The target is UDP-N-acetylglucosamine kinase from Mediterraneibacter.

Target sequence: MQKLTFVIGANAAGKTYFIEHYLANEKAVVLDVYDYQQKVYDEHDNKELITFEEQFRCLKKANEKHLHDIINELKQGNNVIAEQTFFKAKRRIAYIDEIRNEMDVKIEVYVMHPSNERWIENSKKREDIKNIEVYENQKKQMEFPNPAEGFDAIFEVIDDEIILRMDDIKPEIVKQARQELTEEDTRIRREDEREHKHRQLIESMNTRPFWHYCEVCGKKSSLLQRRLWMRDGTTRHILEDLGYWGQEPVGIVH

Starting minibinder sequence: SVEELLYENAAASSDYFQQLQDLQMEDDADSPEVREVLANLRVIQKKAGLTDREFFNYLFRSNR

Computed backbone of the complex, before any changes:
């Protein structure tokens, strides 16, 4: 059974150094997303006419090629090390799910988390990364790997110390963690939908004539007297700033 | 100087660059979120007086 190892973390966090000095015995194919992005960028040698937005679309193509090549190398019987920042759990899950849909594979992750001092030393060796605020922001962007993602083991690397955070992650734990994420995501979507519907209702009231007919009693009333009839039987003034009503209104009354 | 402007804005530009890459994976290249991030990057680019090529080279190499 082949092994896929993710090495992830901030720019200048030491991902390449770690692979070369601590994972050399893996005898794995190393696929760095930056090499794919550089290749796509280099193919546009007459780049003076390519817009900024077009260059970003090329980076997307490079990332897609990176995933495709990871799958192909694993299918050829090779172990693979994938190097990328990979801050977002959603992106890591998409990779893992696509790969496991195509083959059986062991998947591990190493999260590079150098001290600020080590990061500064690393950044001095690079001509293009200059201040600690970049690292501080990227540390905040990192969503630390969790059981829902489907890793078989999770390591953290702190200044050359390799710390096992989770191993032997069983399918039952992954299933439970994914269920909990789905429930949270569903709750957030319901809240967003309620807020959207509320904004739409307010906008429709602002574009209507100054008066309307009450949907309960049929009497004519002005816009400033409009009230919402709620599902719980209460009424609320339409101009009242509630932020969130807890329920959808039934109709408009005077 | 250009170098000072880029240094002072490095954390913001890196954050916007990463956000844009993440948003592109969702296949909505014309979303309001994408346009807002692009607009914020353009502010930094204009302050620095850089062409599209120069600014992209800076962002690309800075986020390696």
């Amino acid at each position: 059974m082949q092994k896929l190892t993710f090495v992830i973390g901030a720019n200048a966090a030491g991902k390449t150094y770690f692979i070369e000095h601590y994972l050399a015995n893996e005898k794995a194919v190393v696929l760095d997303v930056y090499d794919y992005q550089q290749k796509v960028y280099d193919e546009h040698d007459n780049k003076e006419l390519i817009t900024f937005e077009e260059q970003f679309r090329c980076l997307k193509k490079a990332n897609e090629k990176h995933l495709h090549d990871i799958i192909n190398e694993l299918k050829q019987g090779n172990n693979v090390i994938a190097e990328q920042t990979f801050f977002k759990a959603k992106r890591r899950i998409a990779y893992i799910d696509e790969i496991r849909n195509e083959m059986d594979v062991k998947i591990e992750v190493y999260v590079m988390h150098p001290s600020n001092e080590r990061w500064i030393e690393n950044s001095k060796k690079r001509e293009d990364i200059k201040n600690i605020e970049v690292y501080e922001n990227q540390k905040k962007q990192m969503e630390f790997p969790n059981p829902a993602e489907g890793f078989d083991a999770i390591f953290e690397v702190i200044d050359d110390e390799i710390i096992l955070r989770m191993d032997d992650i069983k399918p039952e734990i992954v299933k439970q963690a994914r269920q909990e994420l789905t429930e949270e995501d569903t709750r957030i979507r319901r809240e967003d939908e309620r807020e959207h519907k509320h904004r739409q209702l307010i906008e429709s009231m602002n574009t209507r004539p100054f008066w309307h007919y009450c949907e309960v009693c049929g009497k004519k009333s002005s816009l400033l007297q409009r009230r919402l009839w709620m599902r719980d039987g209460t009424t609320r003034h339409i101009l009242e700033d509630l932020g969130y009503w807890g329920q959808e209104p039934v109709g408009i009354v005077h | 100087s250009v170098e000072e402007l880029l240094y002072e804005n490095a954390a913001a530009s890196s954050d916007y660059f990463q956000q844009l890459q993440d948003l592109q994976m969702e296949d909505d290249a014309d979303s309001p979120e994408v346009r807002e991030v692009l607009a914020n990057l353009r502010v930094i680019q204009k302050k620095a007086g850089l062409t599209d090529r120069e600014f992209f080279n800076y962002l690309f190499r800075s986020n390696r």

All the structures and binding effects described here were predicted by computation, and none was measured.

The first step made the change Q18->L in the binder's first helix, and predicted binding was essentially unchanged. The glutamine had rested against the target's F87 and Q141, while the leucine kept F87 and met Q138 in place of Q141. A hydrophobic side chain apparently offered no advantage over the amide, and the starting design remained the parent.

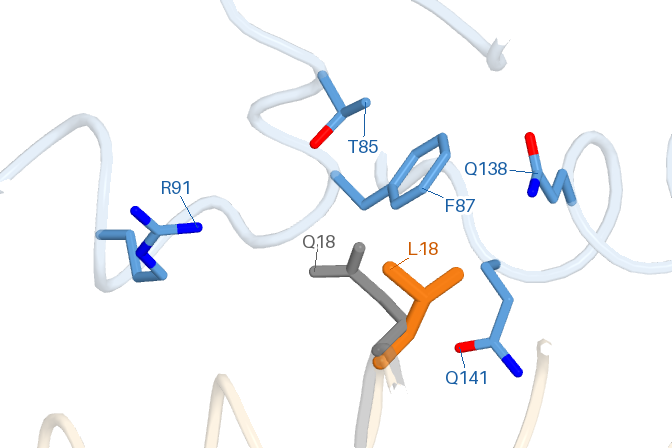
Q18->L, with the old side chain in gray, the new one in orange, and target residues T85, F87, R91, Q138 and Q141 in blue. Only one of the repeated predictions is pictured each time, with dashes for its possible hydrogen bonds; only those that persist from model to model count as bonds in the text.

Next came N57->F in the binder's third helix, with neither a predicted gain nor a loss. The asparagine had made a hydrogen bond to the target's Y41, which the phenylalanine only grazed. That bond seemed to contribute little in this parent, and the change was set aside.

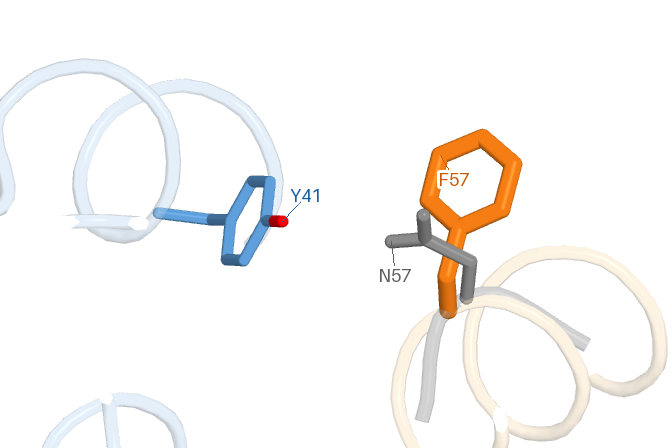
N57->F beside the target's Y41.

Changing the neighboring binder residue, F56->W, was predicted to stabilize the complex. The phenylalanine had lain among the target's Y41, F52, Q55, F56 and L59, whereas the larger tryptophan contacted only F52 and Q55. Elsewhere, the binder's E3 and Q18 picked up the target's D128 and T85, and binder Q21 formed a hydrogen bond to target N63. Binder R42 lost its salt bridge to target E53, and binder D52 and N57 lost their hydrogen bonds across the interface. The local contacts do not explain the gain, though the bulkier ring may have shifted how the helices sat. The design with W56 became the parent.

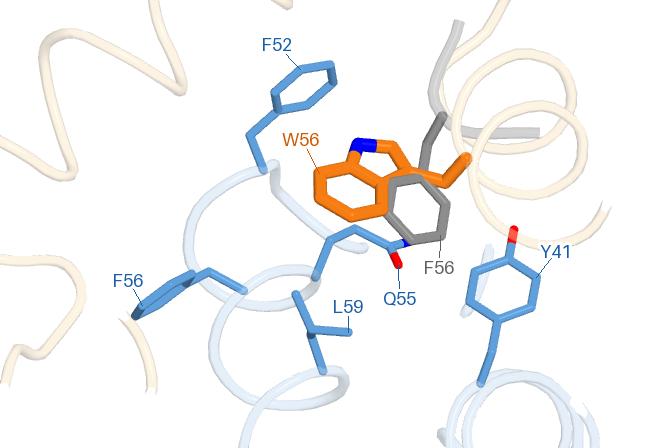
The binder's F56->W among target residues Y41, F52, Q55, F56 and L59.

With Y7->H, in the first helix, predicted binding was reduced. The tyrosine had stretched along I129, K130 and N131 in a target loop, with a backbone hydrogen bond to N131. Histidine touched only N131 and lacked that bond, and binder E3 also parted from target D128. The smaller ring probably held the loop less well, so Y7 stayed.

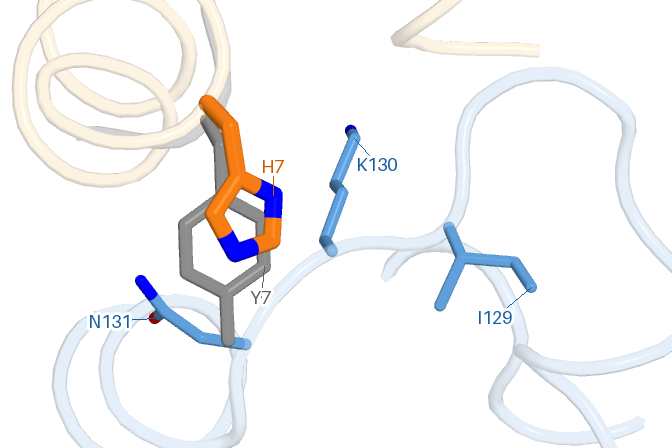
Y7->H next to the target's I129, K130 and N131.

The following step paired Y7->F with L38->V in the second helix, for a large predicted loss. Like histidine, phenylalanine retained only the contact with target N131, without the backbone hydrogen bond. Binder L38 had spanned the target's F52, E53 and F56, but the shorter valine reached only F52. Both changes thinned the packing, so the loss cannot be assigned to either alone. Neither was kept.

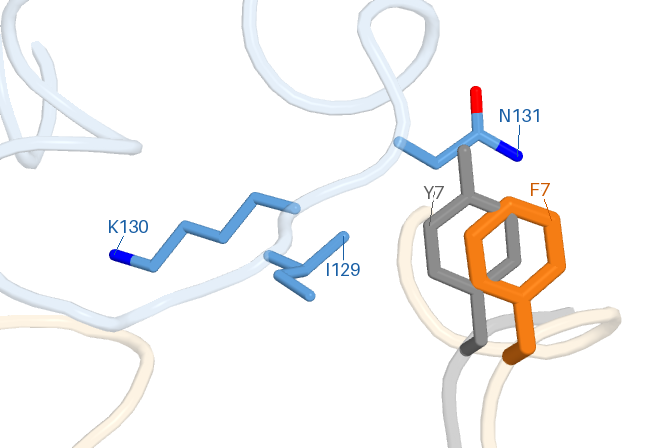
Y7->F with target loop residues I129, K130 and N131.

Combining A10->W in the first helix with F55->L in the third was predicted to destabilize the complex severely. In the parent, binder A10 had just brushed the target's V134, and binder F55 had leaned on target F52. The variant could not be placed reliably on the target, so its contacts are unknown. Tryptophan may have been too bulky, or leucine a poor substitute for an aromatic partner to F52, but both ideas are conjecture. The parent was retained.

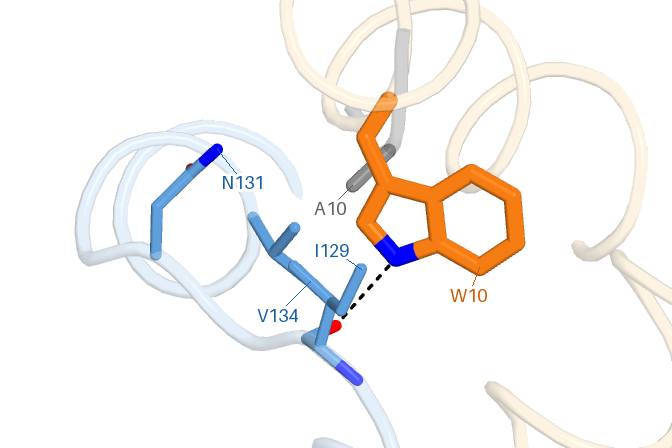
A10->W with the target's I129, N131 and V134.

A single change in the second helix, L38->K, sharply reduced predicted binding. Like valine before it, lysine kept the target's F52 but gave up E53 and F56. New contacts elsewhere, including a salt bridge from binder D27 to target K60, did not compensate. Although the acidic E53 lay nearby, the lysine formed no salt bridge with it, suggesting that this site depends on leucine's hydrophobic shape. L38 remained.

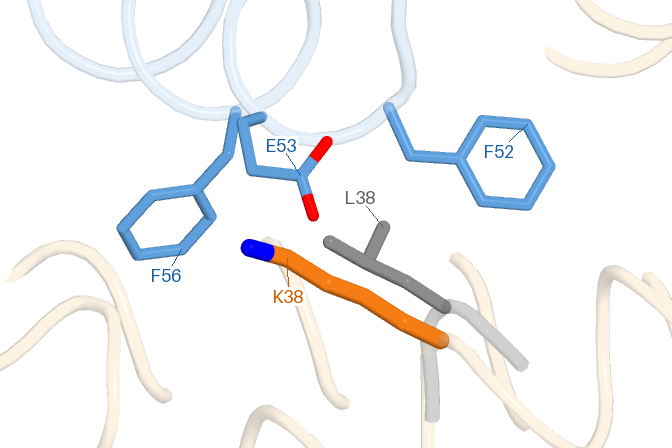
L38->K beside target residues F52, E53 and F56.

The step Q24->R, toward the end of the first helix, brought a large predicted loss. Glutamine had nestled against the target's F56, K60 and N63, with a backbone hydrogen bond to K60. Arginine instead ended up close to the target's R189, where the positive charges would be expected to repel. Nearby contacts were rearranged too: binder M25 and D27 gained backbone hydrogen bonds to K60, but binder Q21 lost its bond to target N63, and binder E26 its salt bridge to target K90. The change was dropped.

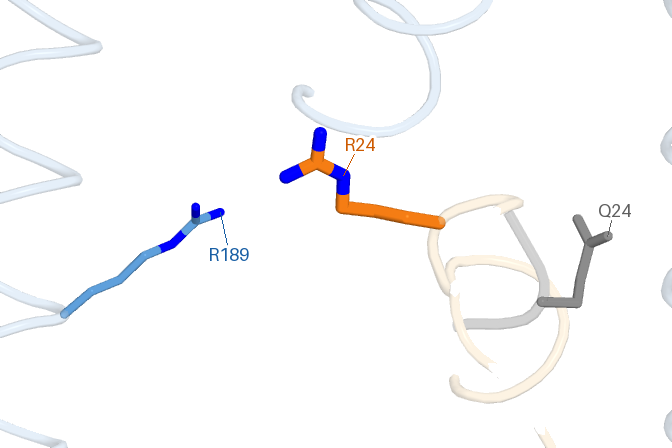
Q24->R near the target's R189, with the old binder overlaid on the new pose.

Two adjacent changes in the third helix, D52->E and R53->G, were predicted to stabilize the complex greatly. Binder D52 had only skimmed the target's I50 and F52. Glutamate, one carbon longer, lay against F52 and hydrogen-bonded to its backbone, despite approaching the like-charged target E53. Binder R53 had made only glancing contacts around the target's K47 and E48, as did the glycine. Meanwhile, binder R42 recovered its salt bridge to E53. The extra reach may have helped, as may the removal of a bulky, little-used arginine, but neither was tested alone. Both changes passed into the new parent.

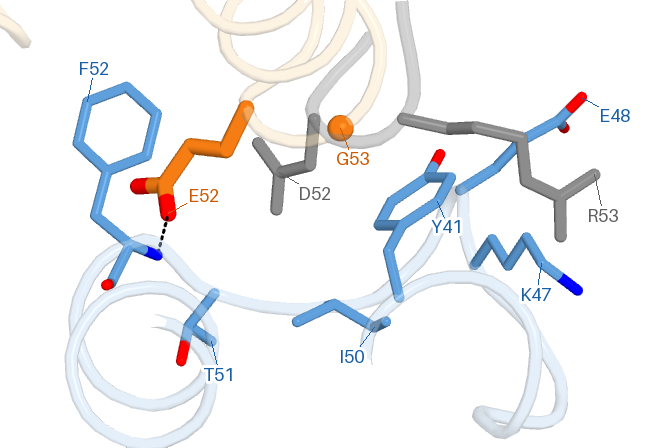
D52->E and R53->G with the target's Y41, K47, E48, I50, T51 and F52.

In the binder's tail, N63->W left predicted binding about where it was. The asparagine had made a hydrogen bond to target N11 and a backbone hydrogen bond to target Y34. Tryptophan replaced these with packing against the target's N11 and T85. The trade appeared to be even, and it was not carried forward.

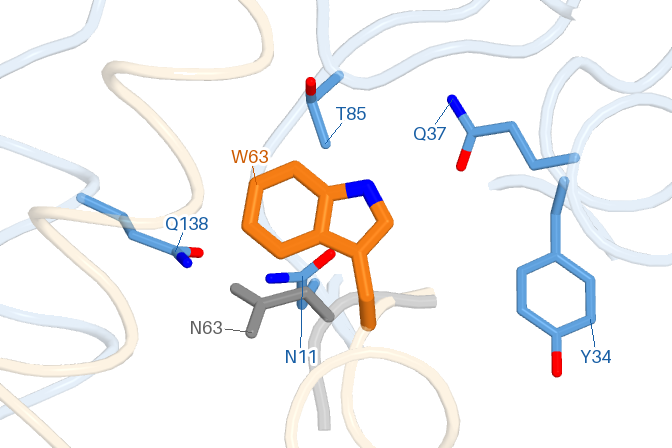
The binder's N63->W among target residues N11, Y34, Q37, T85 and Q138.

Back in the third helix, F60->L improved predicted binding. Phenylalanine had contacted the target's Q37 and Q38, and leucine held both while adding Y41. Its neighbors also engaged more fully: binder G53 gained a backbone hydrogen bond to Y41, binder N57 hydrogen-bonded to Q38, and binder W56 reached target L59. The smaller side chain plausibly let the two helices settle together. This design became the parent.

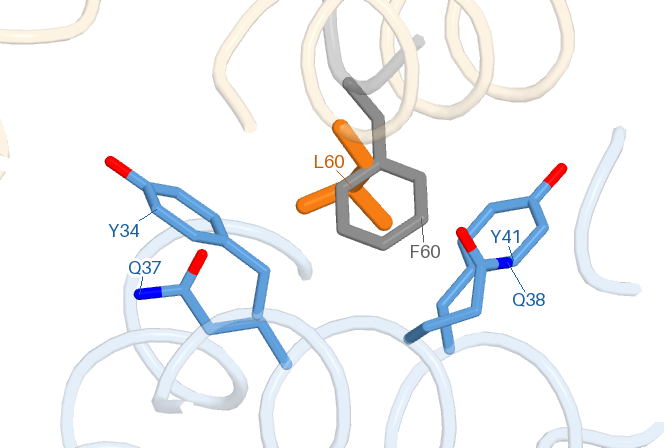
F60->L beside the target's Y34, Q37, Q38 and Y41.

Predicted binding was unchanged by D22->Y in the first helix. Aspartate had sat against the target's K88, and tyrosine kept that contact while extending to K90, which binder M25 now touched as well. Extra contact with a flexible lysine may be worth little, and the parent kept D22.

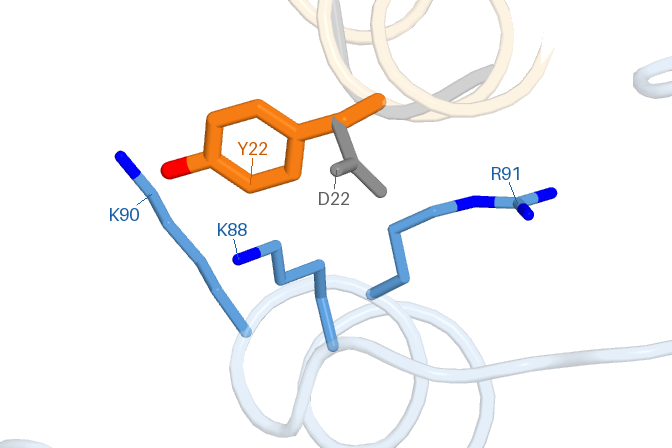
D22->Y near target residues K88, K90 and R91.

Another step joined Q18->N in the first helix with S62->I in the third, and the predicted effect was neutral. The shorter asparagine stayed against target F87 but lost glutamine's hydrogen bond and packing with target T85. Serine had contacted the target's D128, whereas isoleucine only lightly met N11, I129 and K130. The contacts do not explain why these losses cost so little. Neither change was adopted.

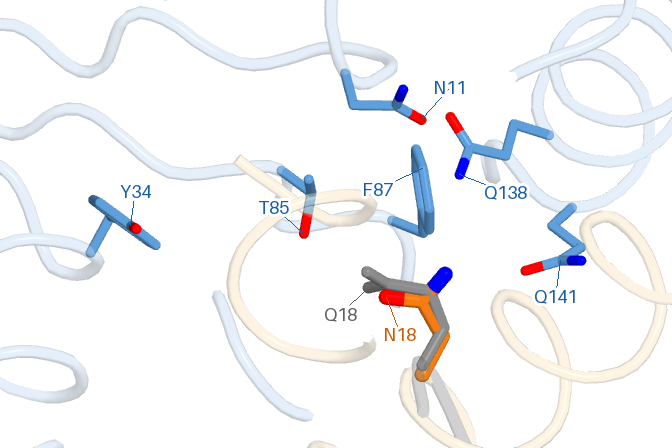
Q18->N with the target's N11, Y34, T85, F87, Q138 and Q141.

The change N63->F, again in the binder's tail, made no appreciable difference to predicted binding. A backbone hydrogen bond to target Y34 gave way to one with target N11. The new ring lay against target V134, while binder A11 lost its own contact with that residue. As with tryptophan, contacts seemed merely to be exchanged, and the parent stood.

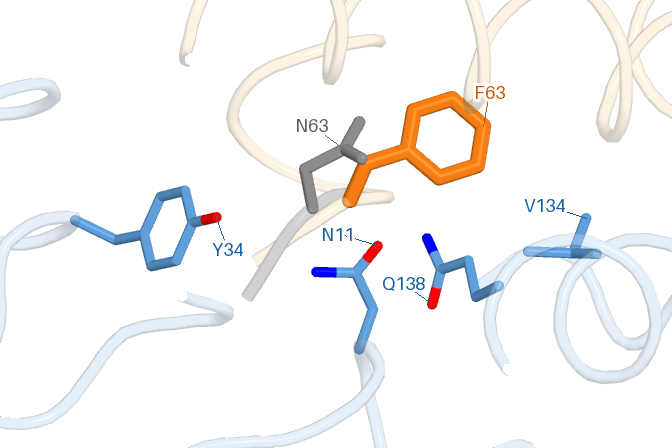
The binder's N63->F among target residues N11, Y34, V134 and Q138.

Making Q24->V in the first helix together with A29->E in the loop after it also left predicted binding level. Valine preserved glutamine's contacts with the target's F56, K60 and N63, including the backbone hydrogen bond, and added L59. Glutamate kept alanine's contact with target E53 and formed a salt bridge to target R57. However, binder W56 let go of L59, and binder N57 lost its hydrogen bond to target Q38. The gains and losses may have canceled, and the pair was not kept.

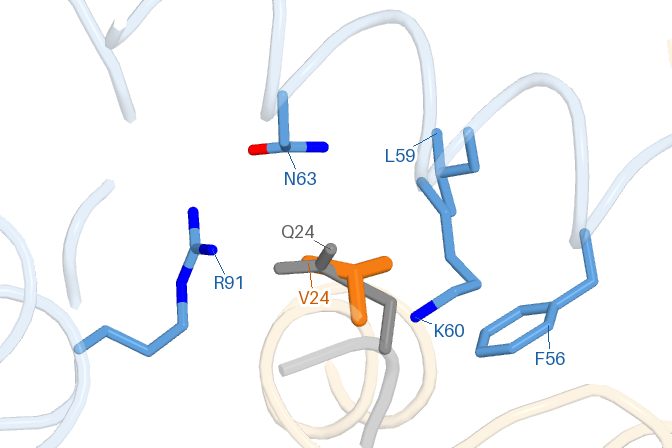
Q24->V with the target's F56, L59, K60, N63 and R91.

The best design overall carried D52->E, R53->G, F56->W and F60->L, all in the third helix, and showed a large predicted gain over the start.

Final sequence: SVEELLYENAAASSDYFQQLQDLQMEDDADSPEVREVLANLRVIQKKAGLTEGEFWNYLLRSNR

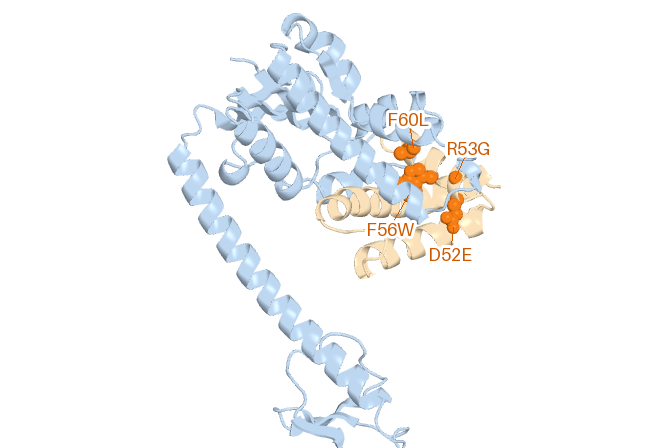
The whole final complex, with the target in pale blue, the binder in pale orange, and the side chains that differ from the start as orange spheres.

The predictions favored a binder that surrounded the target's F52 with hydrophobic side chains, here L38, L41, F55 and W56, and edged that patch with a salt bridge from binder R42 to target E53. Along the binder's third helix, they preferred tryptophan to phenylalanine at 56 but leucine to phenylalanine at 60, so the best size depended on the site. They also favored glutamate at 52, reaching the backbone of target F52, in combination with glycine at 53.

In the binder's first helix, tyrosine at 7 best covered the target loop around N131, and position 24 accepted an uncharged side chain, either glutamine or, alongside A29->E, valine. Binder positions 18, 22, 57, 62 and 63 tolerated the changes tried without a predicted benefit. The predictions argued against histidine at 7, arginine at 24 and lysine at 38, and against the pairs Y7->F with L38->V and A10->W with F55->L.